# Designing an antibody against a Shouchella glyoxalase-domain protein

Target sequence: MTMQIIPVFKVTNLAKSKEFYTKRLGFAANDIAADCVAIQKKDAIFHLMERPGSQNAHCRLFVEDIGEFFTERETSLEEWKTLGKLWLSANGQLILAIKDTDGNTIELIEGNQQQLD

Starting antibody Fv: VH: EVQLVESGGGLVQPKGSLKLSCAASGFNFSFRSMNWVRQAPGKGLEWVARIHFILIGGVTYYADSVKDRFTISRDDSQSMLYLQMNNLKTEDTAMYYCVRSNFDYWGQGTSVTVSS VL: DIQMTQSPASLSASVGETVTITCRASGNINGNVAWFQQKQGKSPQLLVYNANNLADGVPSRFSGSGSGTQYSLKINSLQPEDFGSYYCQHRLFIPSTFGGGTKLEIK

In silico complex, binder last:
Amino acid sequence: MTMQIIPVFKVTNLAKSKEFYTKRLGFAANDIAADCVAIQKKDAIFHLMERPGSQNAHCRLFVEDIGEFFTERETSLEEWKTLGKLWLSANGQLILAIKDTDGNTIELIEGNQQQLD
Amino acid sequence: EVQLVESGGGLVQPKGSLKLSCAASGFNFSFRSMNWVRQAPGKGLEWVARIHFILIGGVTYYADSVKDRFTISRDDSQSMLYLQMNNLKTEDTAMYYCVRSNFDYWGQGTSVTVSS
Amino acid sequence: DIQMTQSPASLSASVGETVTITCRASGNINGNVAWFQQKQGKSPQLLVYNANNLADGVPSRFSGSGSGTQYSLKINSLQPEDFGSYYCQHRLFIPSTFGGGTKLEIK
Repeated sequence: MTMQIIPVFKVTNLAKSKEFYTKRLGFAANDIAADCVAIQKKDAIFHLMERPGSQNAHCRLFVEDIGEFFTERETSLEEWKTLGKLWLSANGQLILAIKDTDGNTIELIEGNQQQLD
Repeated sequence: EVQLVESGGGLVQPKGSLKLSCAASGFNFSFRSMNWVRQAPGKGLEWVARIHFILIGGVTYYADSVKDRFTISRDDSQSMLYLQMNNLKTEDTAMYYCVRSNFDYWGQGTSVTVSS
Repeated sequence: DIQMTQSPASLSASVGETVTITCRASGNINGNVAWFQQKQGKSPQLLVYNANNLADGVPSRFSGSGSGTQYSLKINSLQPEDFGSYYCQHRLFIPSTFGGGTKLEIK
């Protein structure tokens, strides 16, 4: 028996957010309701739900390599600079924090989820 | 298709210098961190150095065994990775592999022999 | 630094057998482990990453498992092409160190 978690990001303009996640970040998208779009990349699934007001949701997405995350896209250096903030953790893991147009954050982290010790 | 092709290996005397090159193709080299890994004859794998991609400032890391003697560098405009090896020792004798950040692709290796 | 202790150093098995290779980390690496296969005269090839994920193109007879400090690579129904050397690697920190290797020989 398995359990599944699907984060829900509230967005003010579903069409614009769908474009951001599909075209800038390379997610696949399925419309599942008039006010809700499922986005997916490999086994990571999120829902974008159209609602008034901004929410600052924050999710961490662990990837093997941040550059691999964008391999299906030709990303210029200039586009990279607009995606978000990039730094190294104390243990040398690359972290890229990406904000969508509503302030929701996906934090891409190289490696597995876990305690550092 | 991802390809990593090393060159520049050879025979060199102790305390000598050698510069290895790795030509990368088939992927966006500028957005990938890169590594050198070596393997002495009949021995296991040893990570040597890593360089992050340029957006993080090209931060470099080295194994203690090569620190202050080896310098990893990259030229993103030409999709080239380099390893400058100075003050070489006989224990540096190995096959040197160019390796992509998640260790998913390895070059064929270039052989370095440090011998009197 | 985290050291990876791999066992056994060598292993002989027949085609069709199931073998297990183990790797012990000197500290908790929380699944940040990869496994590589190296055939004689060839470069290493990635088999498993993040403890239990198969790399693209790797046969399902390979599997990885473990948590904390102890990890294993299992090869079910050994095939002639599986002989060679196997290495574990941690990826929690830089430096990302390798285990000492296991030479798998076919009887």

The target is a glyoxalase/fosfomycin resistance/dioxygenase domain-containing protein from Shouchella. Its site combines a hydrophobic patch, formed by Leu77, Trp80, Leu86, Leu88 and Leu94, with an acidic stretch of Glu64, Asp65 and Glu68. In the starting design, heavy-chain CDR-H2 covers the patch, CDR-H3 faces the acids, and CDR-H1 reaches both. The light chain meets target Glu64, Asn91, Asn112 and Gln114.

Every structure and binding outcome here is computed, not measured. Numbering runs sequentially along each chain and follows no antibody scheme.

## Trial 1

Heavy-chain Ile56Leu, with light-chain Asn50His and Phe93Gln, comes out behind the starting design in the prediction. The isoleucine lies against target Leu86, Leu88 and Leu94, the asparagine against Asn112, and the phenylalanine against Asn91. The variant cannot be placed reliably, so its contacts are unknown and no single swap takes the blame.

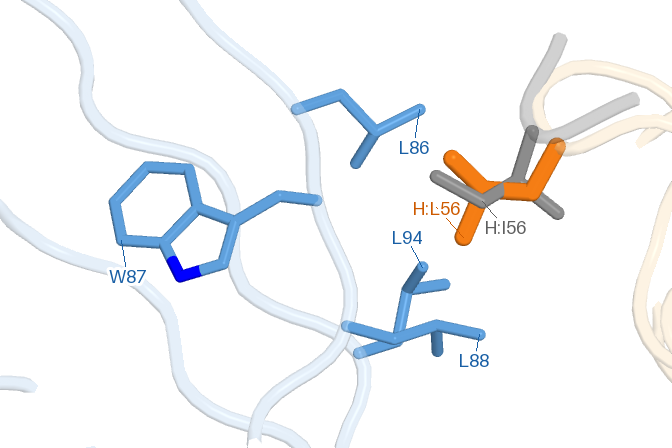
Heavy-chain Ile56Leu, with the old side chain gray, the new one orange, and target Leu86, Trp87, Leu88 and Leu94 blue. In every panel, a dashed line is a polar contact in that particular model; a bond that most other predictions lack is treated as absent in the text.

## Trial 2

The prediction puts heavy-chain Arg32Tyr and Ile56Val, plus light-chain Asn30Lys, behind the running best. The arginine forms a salt bridge with target Asp65 and touches Gly67 and Glu68. Tyrosine cannot supply that charge, but an uncertain pose and the accompanying swaps leave the cause open.

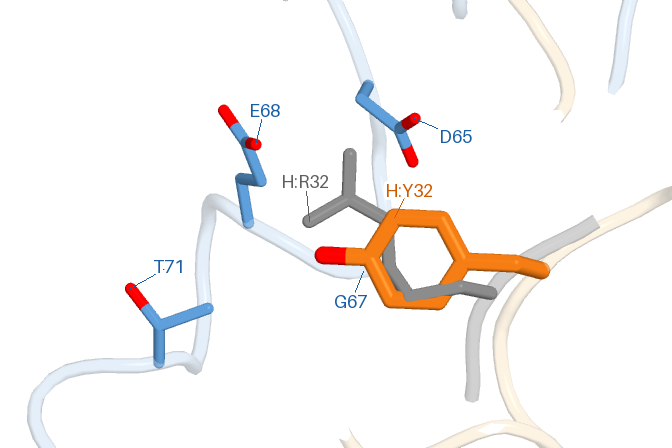
Heavy-chain Arg32Tyr beside target Asp65, Gly67, Glu68 and Thr71.

## Trial 3

On its own, heavy-chain Ser101Asn falls behind in the prediction. Serine's small hydroxyl hydrogen-bonds to target Asp65. The larger amide may fit poorly in these particular surroundings, though there is no dependable model to confirm it.

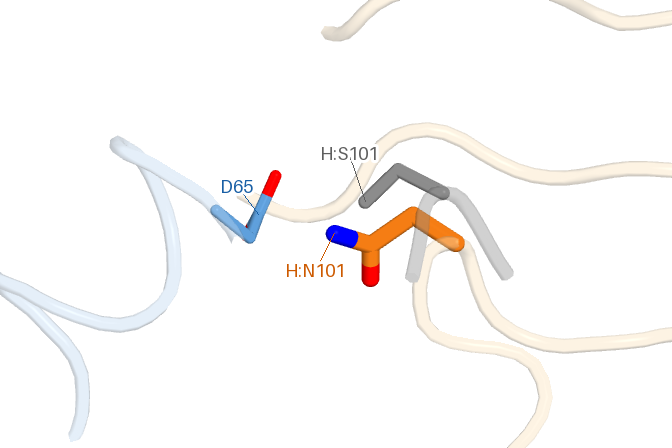
Heavy-chain Ser101Asn next to target Asp65.

## Trial 4

Heavy-chain Arg32Lys comes out behind in the prediction. Lysine keeps the positive charge that pairs with target Asp65, so charge alone seems insufficient here. Arginine's broad, flat end may better suit the surface around target Gly67 and Glu68, but where lysine sits is unresolved.

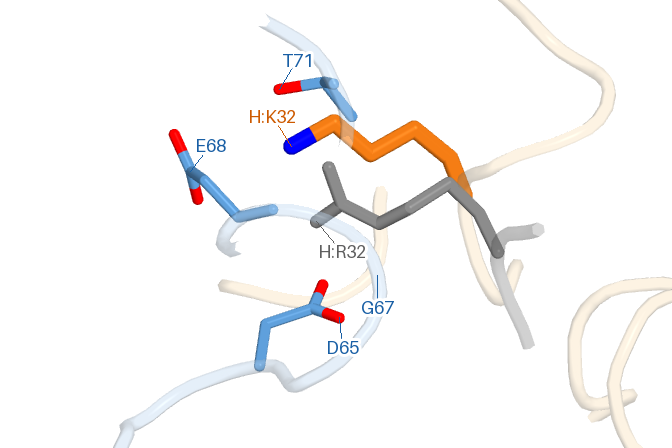
Heavy-chain Arg32Lys with target Asp65, Gly67, Glu68 and Thr71.

## Trial 5

Combining heavy-chain Phe53His with light-chain Tyr49Phe and Asn50Phe leaves the design behind in the prediction. Heavy-chain Phe53 rests among target Trp80, Leu86 and Leu94, where a more polar histidine could be costly to bury. The light-chain swaps also remove polar groups beside target Glu64 and Asn112. Without a trustworthy pose, either explanation is possible.

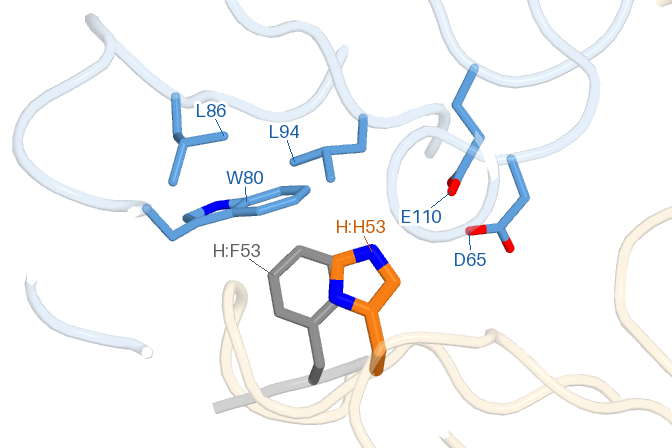
Heavy-chain Phe53His among target Asp65, Trp80, Leu86, Leu94 and Glu110.

## Trial 6

Heavy-chain Arg32Leu and light-chain Asn32Ser together land behind in the prediction. Leucine cannot keep the salt bridge to target Asp65, and serine may be too short for asparagine's hydrogen bond to the target Asn112 backbone. The modelled complex is too doubtful to show either replacement's contacts.

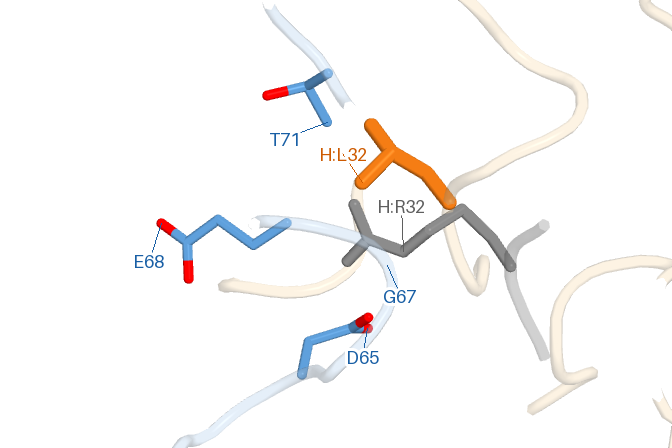
Heavy-chain Arg32Leu near target Asp65, Gly67, Glu68 and Thr71.

## Trial 7

Light-chain Phe93Thr, in CDR-L3, comes out about level in the prediction and is not kept. The ring leans on target Asn91, which threonine only grazes, and heavy-chain His52 loses contact with target Leu94. Neither contact appears to contribute much.

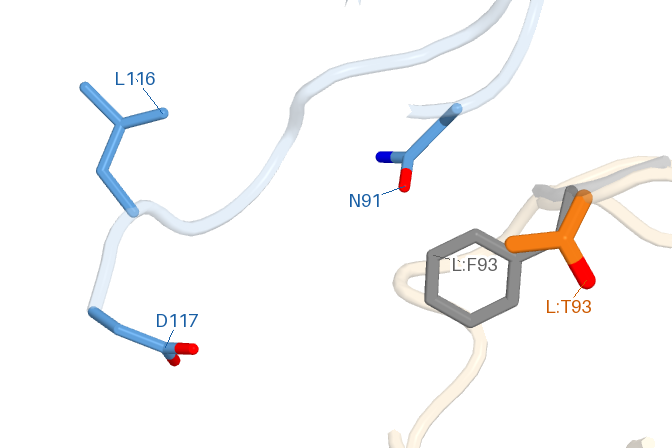
Light-chain Phe93Thr with target Asn91, Leu116 and Asp117.

## Trial 8

With heavy-chain Leu55Ile and light-chain Tyr49Gln, the design drops behind in the prediction. The leucine meets target Leu77 and Trp80, and the framework tyrosine meets target Glu64. Moving a branch point or removing a ring could spoil the fit, but the new arrangement is uncertain.

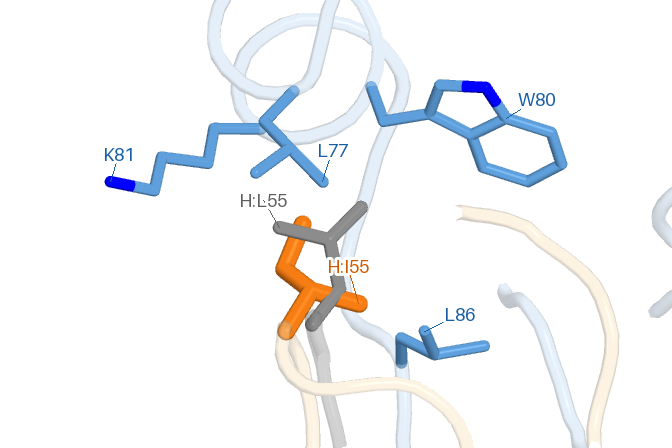
Heavy-chain Leu55Ile beside target Leu77, Trp80, Lys81 and Leu86.

## Trial 9

Heavy-chain Ile56Arg and Ser101Glu, joined by light-chain Asn50Asp, finish behind in the prediction. No reliable pose emerges, but chemistry suggests reasons. Arginine brings charge to a position among the target's leucines, while glutamate puts an acid where serine bonds to the acidic target Asp65.

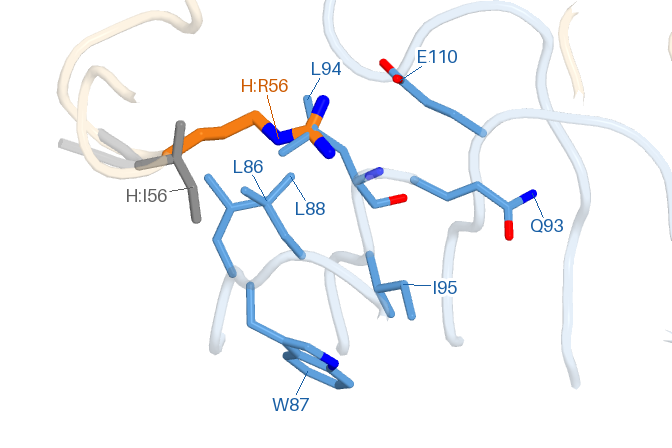
Heavy-chain Ile56Arg, laid onto the earlier design's pose, near target Leu86, Trp87, Leu88 and Leu94.

## Trial 10

A variant carrying heavy-chain Asn102Val and light-chain Asn32Gln and Leu92Tyr comes out behind in the prediction. Valine's side chain cannot reproduce the hydrogen bond to target Glu68. Glutamine lengthens a residue bonded to the target Asn112 backbone, and tyrosine enlarges one that merely brushes the target. Which change matters is unclear, as is the variant's placement.

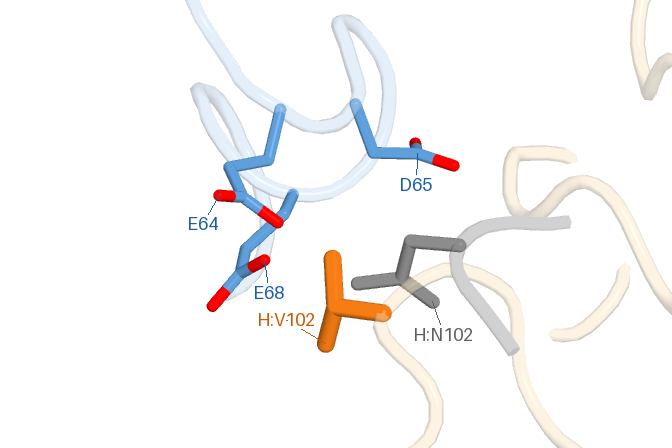
Heavy-chain Asn102Val with target Glu64, Asp65 and Glu68.

## Trial 11

The heavy-chain swaps Phe31Leu, Arg50Ser and Val59Asp put the design behind in the prediction. The phenylalanine contacts target Thr75 and Trp80, the arginine just reaches Glu110, and the valine sits against Leu88. Losing hydrophobic cover is a plausible cost, although no convincing model supports it. The starting design remains the running best.

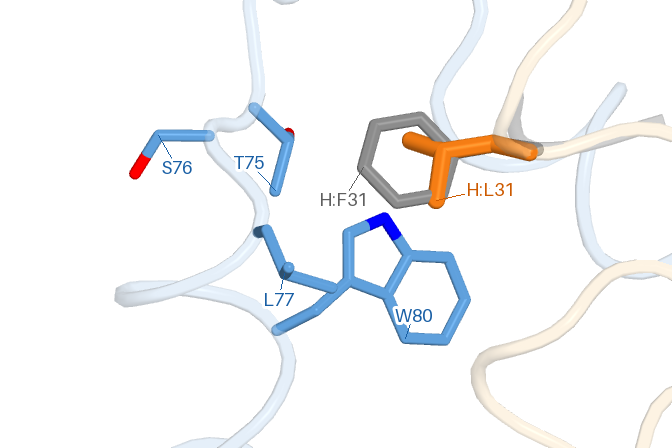
Heavy-chain Phe31Leu, overlaid on the earlier design's pose, with target Thr75, Ser76, Leu77 and Trp80.

## Trial 12

Light-chain Asn50Val, in CDR-L2, is roughly even with the running best in the prediction and is not carried forward. Asparagine's contact with target Asn112 gives way to a glancing one with Glu64, while heavy-chain His52 gains a hydrogen bond to the target Gly92 backbone. These changes may be minor, or may cancel.

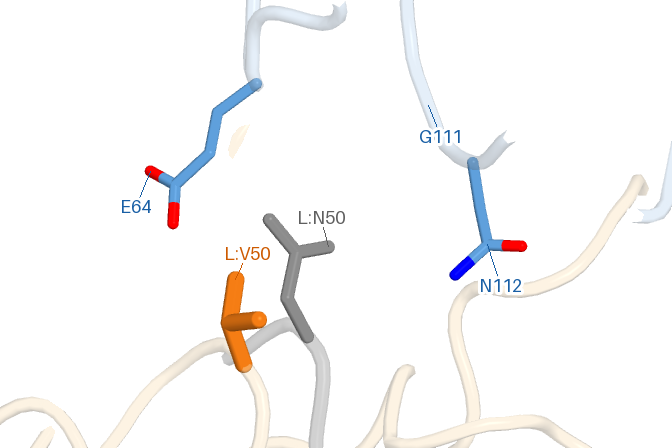
Light-chain Asn50Val near target Glu64, Gly111 and Asn112.

## Trial 13

Heavy-chain Phe53Ile comes out far ahead in the prediction and becomes the running best. Isoleucine keeps the contacts with target Trp80 and Leu94 but gives up Leu86. Elsewhere, heavy-chain Phe31 reaches target Gly67, and heavy-chain Arg32 exchanges simple contact with target Glu68 for a salt bridge. Heavy-chain His52 leaves target Leu94 and hydrogen-bonds to the Gly92 backbone.

A smaller side chain that stays hydrophobic may let the neighbouring loops settle more favorably. A swap can therefore help even when the residue itself touches less of the target.

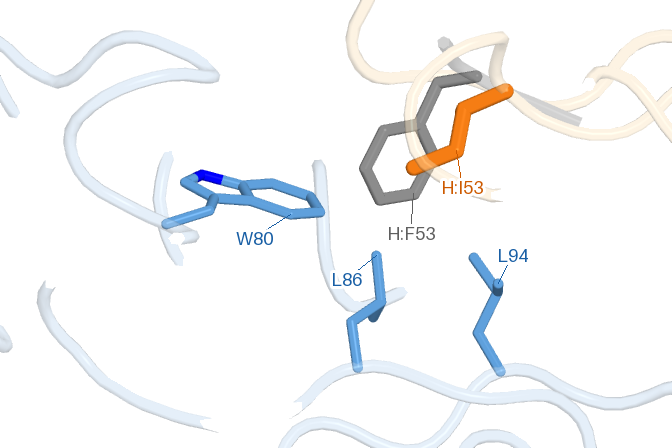
Heavy-chain Phe53Ile among target Trp80, Leu86 and Leu94.

## Trial 14

Heavy-chain His52Tyr with light-chain Asn30Lys moves ahead in the prediction, and both swaps are kept. Tyrosine preserves histidine's contact with target Leu88 and its hydrogen bond to the Gly92 backbone, and also lies against that glycine. Lysine extends to target Gln114, whereas asparagine only skims Asn112 and Gln113.

Light-chain Gly31 and Asn32 lose their hydrogen bonds to target Asn112, and heavy-chain Arg32 loses contact with target Gly67. In exchange, target Gln115 touches light-chain Asn32 and bonds to the backbones of light-chain Arg91 and Leu92. Either swap, or both, could account for the gain.

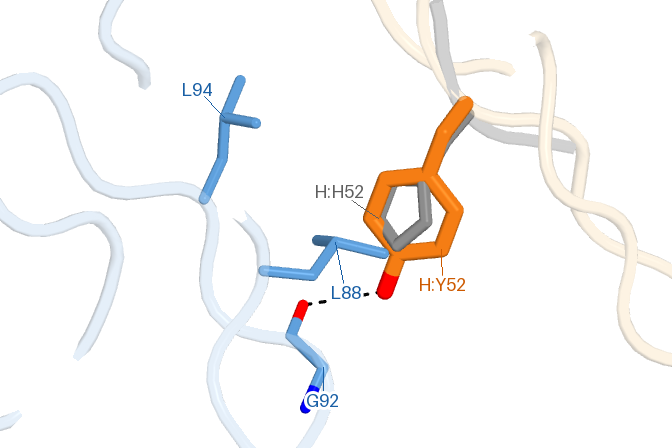
Heavy-chain His52Tyr beside target Leu88, Gly92 and Leu94.

## Trial 15

Heavy-chain Leu55Lys and Ile56Thr, together with light-chain Asn32Tyr, come out far behind in the prediction. Between them, the leucine and isoleucine cover target Leu77, Trp80, Lys81, Leu86, Leu88 and Leu94. Charged or polar replacements probably suit this largely oily surface poorly. The tyrosine could also crowd target Asn112 and Gln115, but the pose is too uncertain to tell.

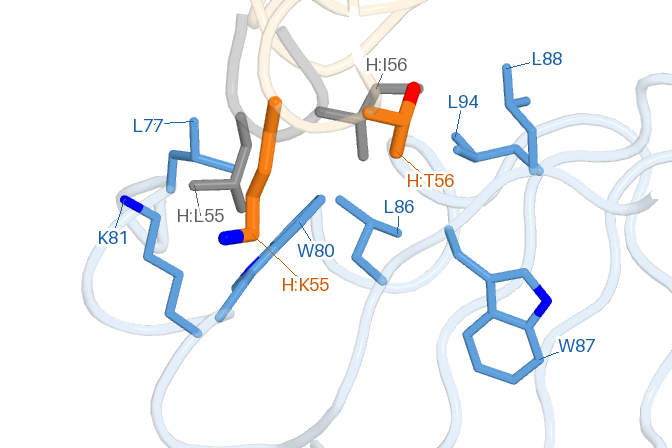
Heavy-chain Leu55Lys and Ile56Thr with target Leu77, Trp80, Leu86, Leu88 and Leu94.

## Trial 16

The prediction places the heavy-chain combination Arg32Phe, Ile56Val and Ser101Asn ahead, making it the running best. Phenylalanine gives up arginine's salt bridges to target Asp65 and Glu68 and lies across those residues and Gly67. Valine retains the contacts with target Leu86, Leu88 and Leu94 and adds Trp87. Asparagine keeps a hydrogen bond to target Asp65 and gains one to Glu110.

No swap can be credited separately. Heavy-chain Ser101Asn loses alone in trial 3, and Ile56Val belongs to the losing set in trial 2, so a swap's value seems to depend on the residues around it.

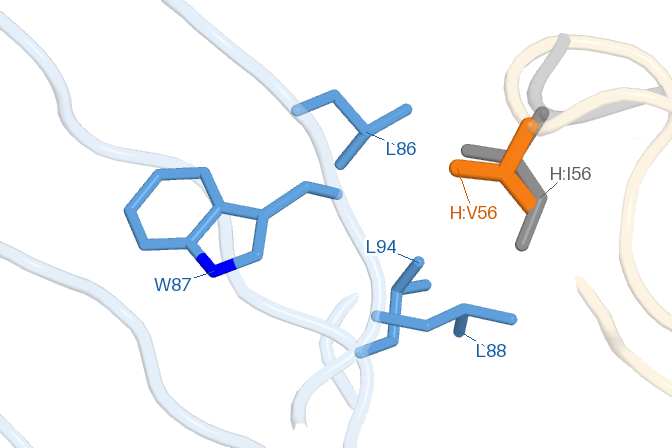
Heavy-chain Ile56Val with target Leu86, Trp87, Leu88 and Leu94.

## Trial 17

Heavy-chain Asn101Arg and Asn102Lys leave the design far behind in the prediction. The asparagines hydrogen-bond to target Asp65, Glu110 and the Glu64 backbone. In their place, arginine forms salt bridges with target Asp65 and Glu110 and bonds to the Glu64 backbone, while lysine pairs with Glu64 and Glu68.

These attractive-looking contacts do not explain the loss. Possibly the cost of stripping water from long charged side chains, or of crowding them beside heavy-chain Arg100, outweighs the pairing.

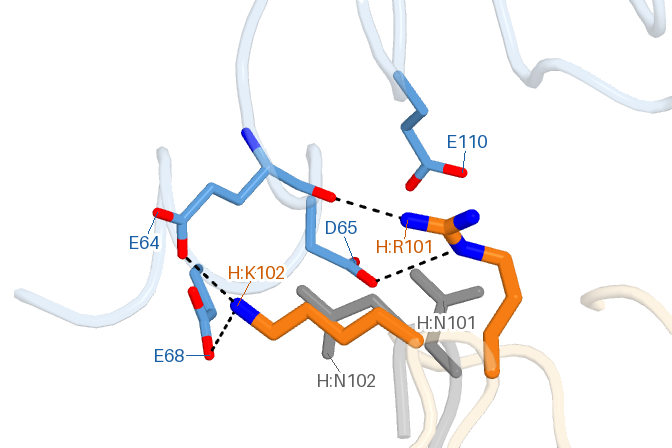
Heavy-chain Asn101Arg and Asn102Lys among target Glu64, Asp65, Glu68 and Glu110.

## The resulting design

The overall best is the design from trial 16, far ahead of the start in the prediction and with a confidently modelled interface. It carries heavy-chain Arg32Phe, His52Tyr, Phe53Ile, Ile56Val and Ser101Asn, plus light-chain Asn30Lys.

Final sequences: VH: EVQLVESGGGLVQPKGSLKLSCAASGFNFSFFSMNWVRQAPGKGLEWVARIYIILVGGVTYYADSVKDRFTISRDDSQSMLYLQMNNLKTEDTAMYYCVRNNFDYWGQGTSVTVSS VL: DIQMTQSPASLSASVGETVTITCRASGNIKGNVAWFQQKQGKSPQLLVYNANNLADGVPSRFSGSGSGTQYSLKINSLQPEDFGSYYCQHRLFIPSTFGGGTKLEIK

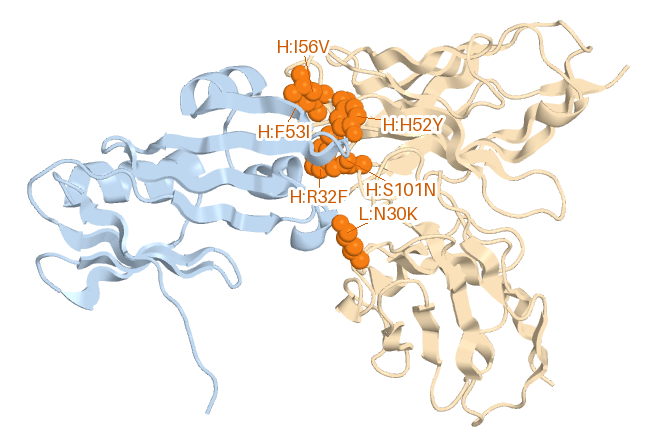
The whole final complex, with the target pale blue, the antibody pale orange, and side chains that differ from the start as orange spheres.

## What this target wants from a binder

Over the target's hydrophobic patch, the predictions favor aliphatic side chains: heavy-chain Ile53, Leu55, Val56 and Val59. Ile53 has the clearest support, since its large gain comes from a lone swap. Aromatic residues flank this group, with heavy-chain Phe31 against target Phe70, Leu77 and Trp80, and heavy-chain Tyr52 bonded to the target Gly92 backbone. Every variant with a polar or charged residue at heavy-chain 53, 55, 56 or 59 falls behind, though always alongside other swaps.

At the target's acids, the favored design uses a flat ring at heavy-chain 32 and neutral hydrogen-bonding amides at heavy-chain 101 and 102, while heavy-chain Arg100 supplies a salt bridge to target Glu68. The predictions argue against making both 101 and 102 positive, however complementary that looks.

Along the target's polar end, the favored design sets light-chain Lys30 against target Gln114 and offers CDR-L3 backbone hydrogen bonds to target Gln115. Light-chain 50 and 93 appear more forgiving, accepting valine and threonine respectively with little change. Overall, the predictions favor close hydrophobic fit and well-placed neutral hydrogen bonds over matching every target acid with a charge.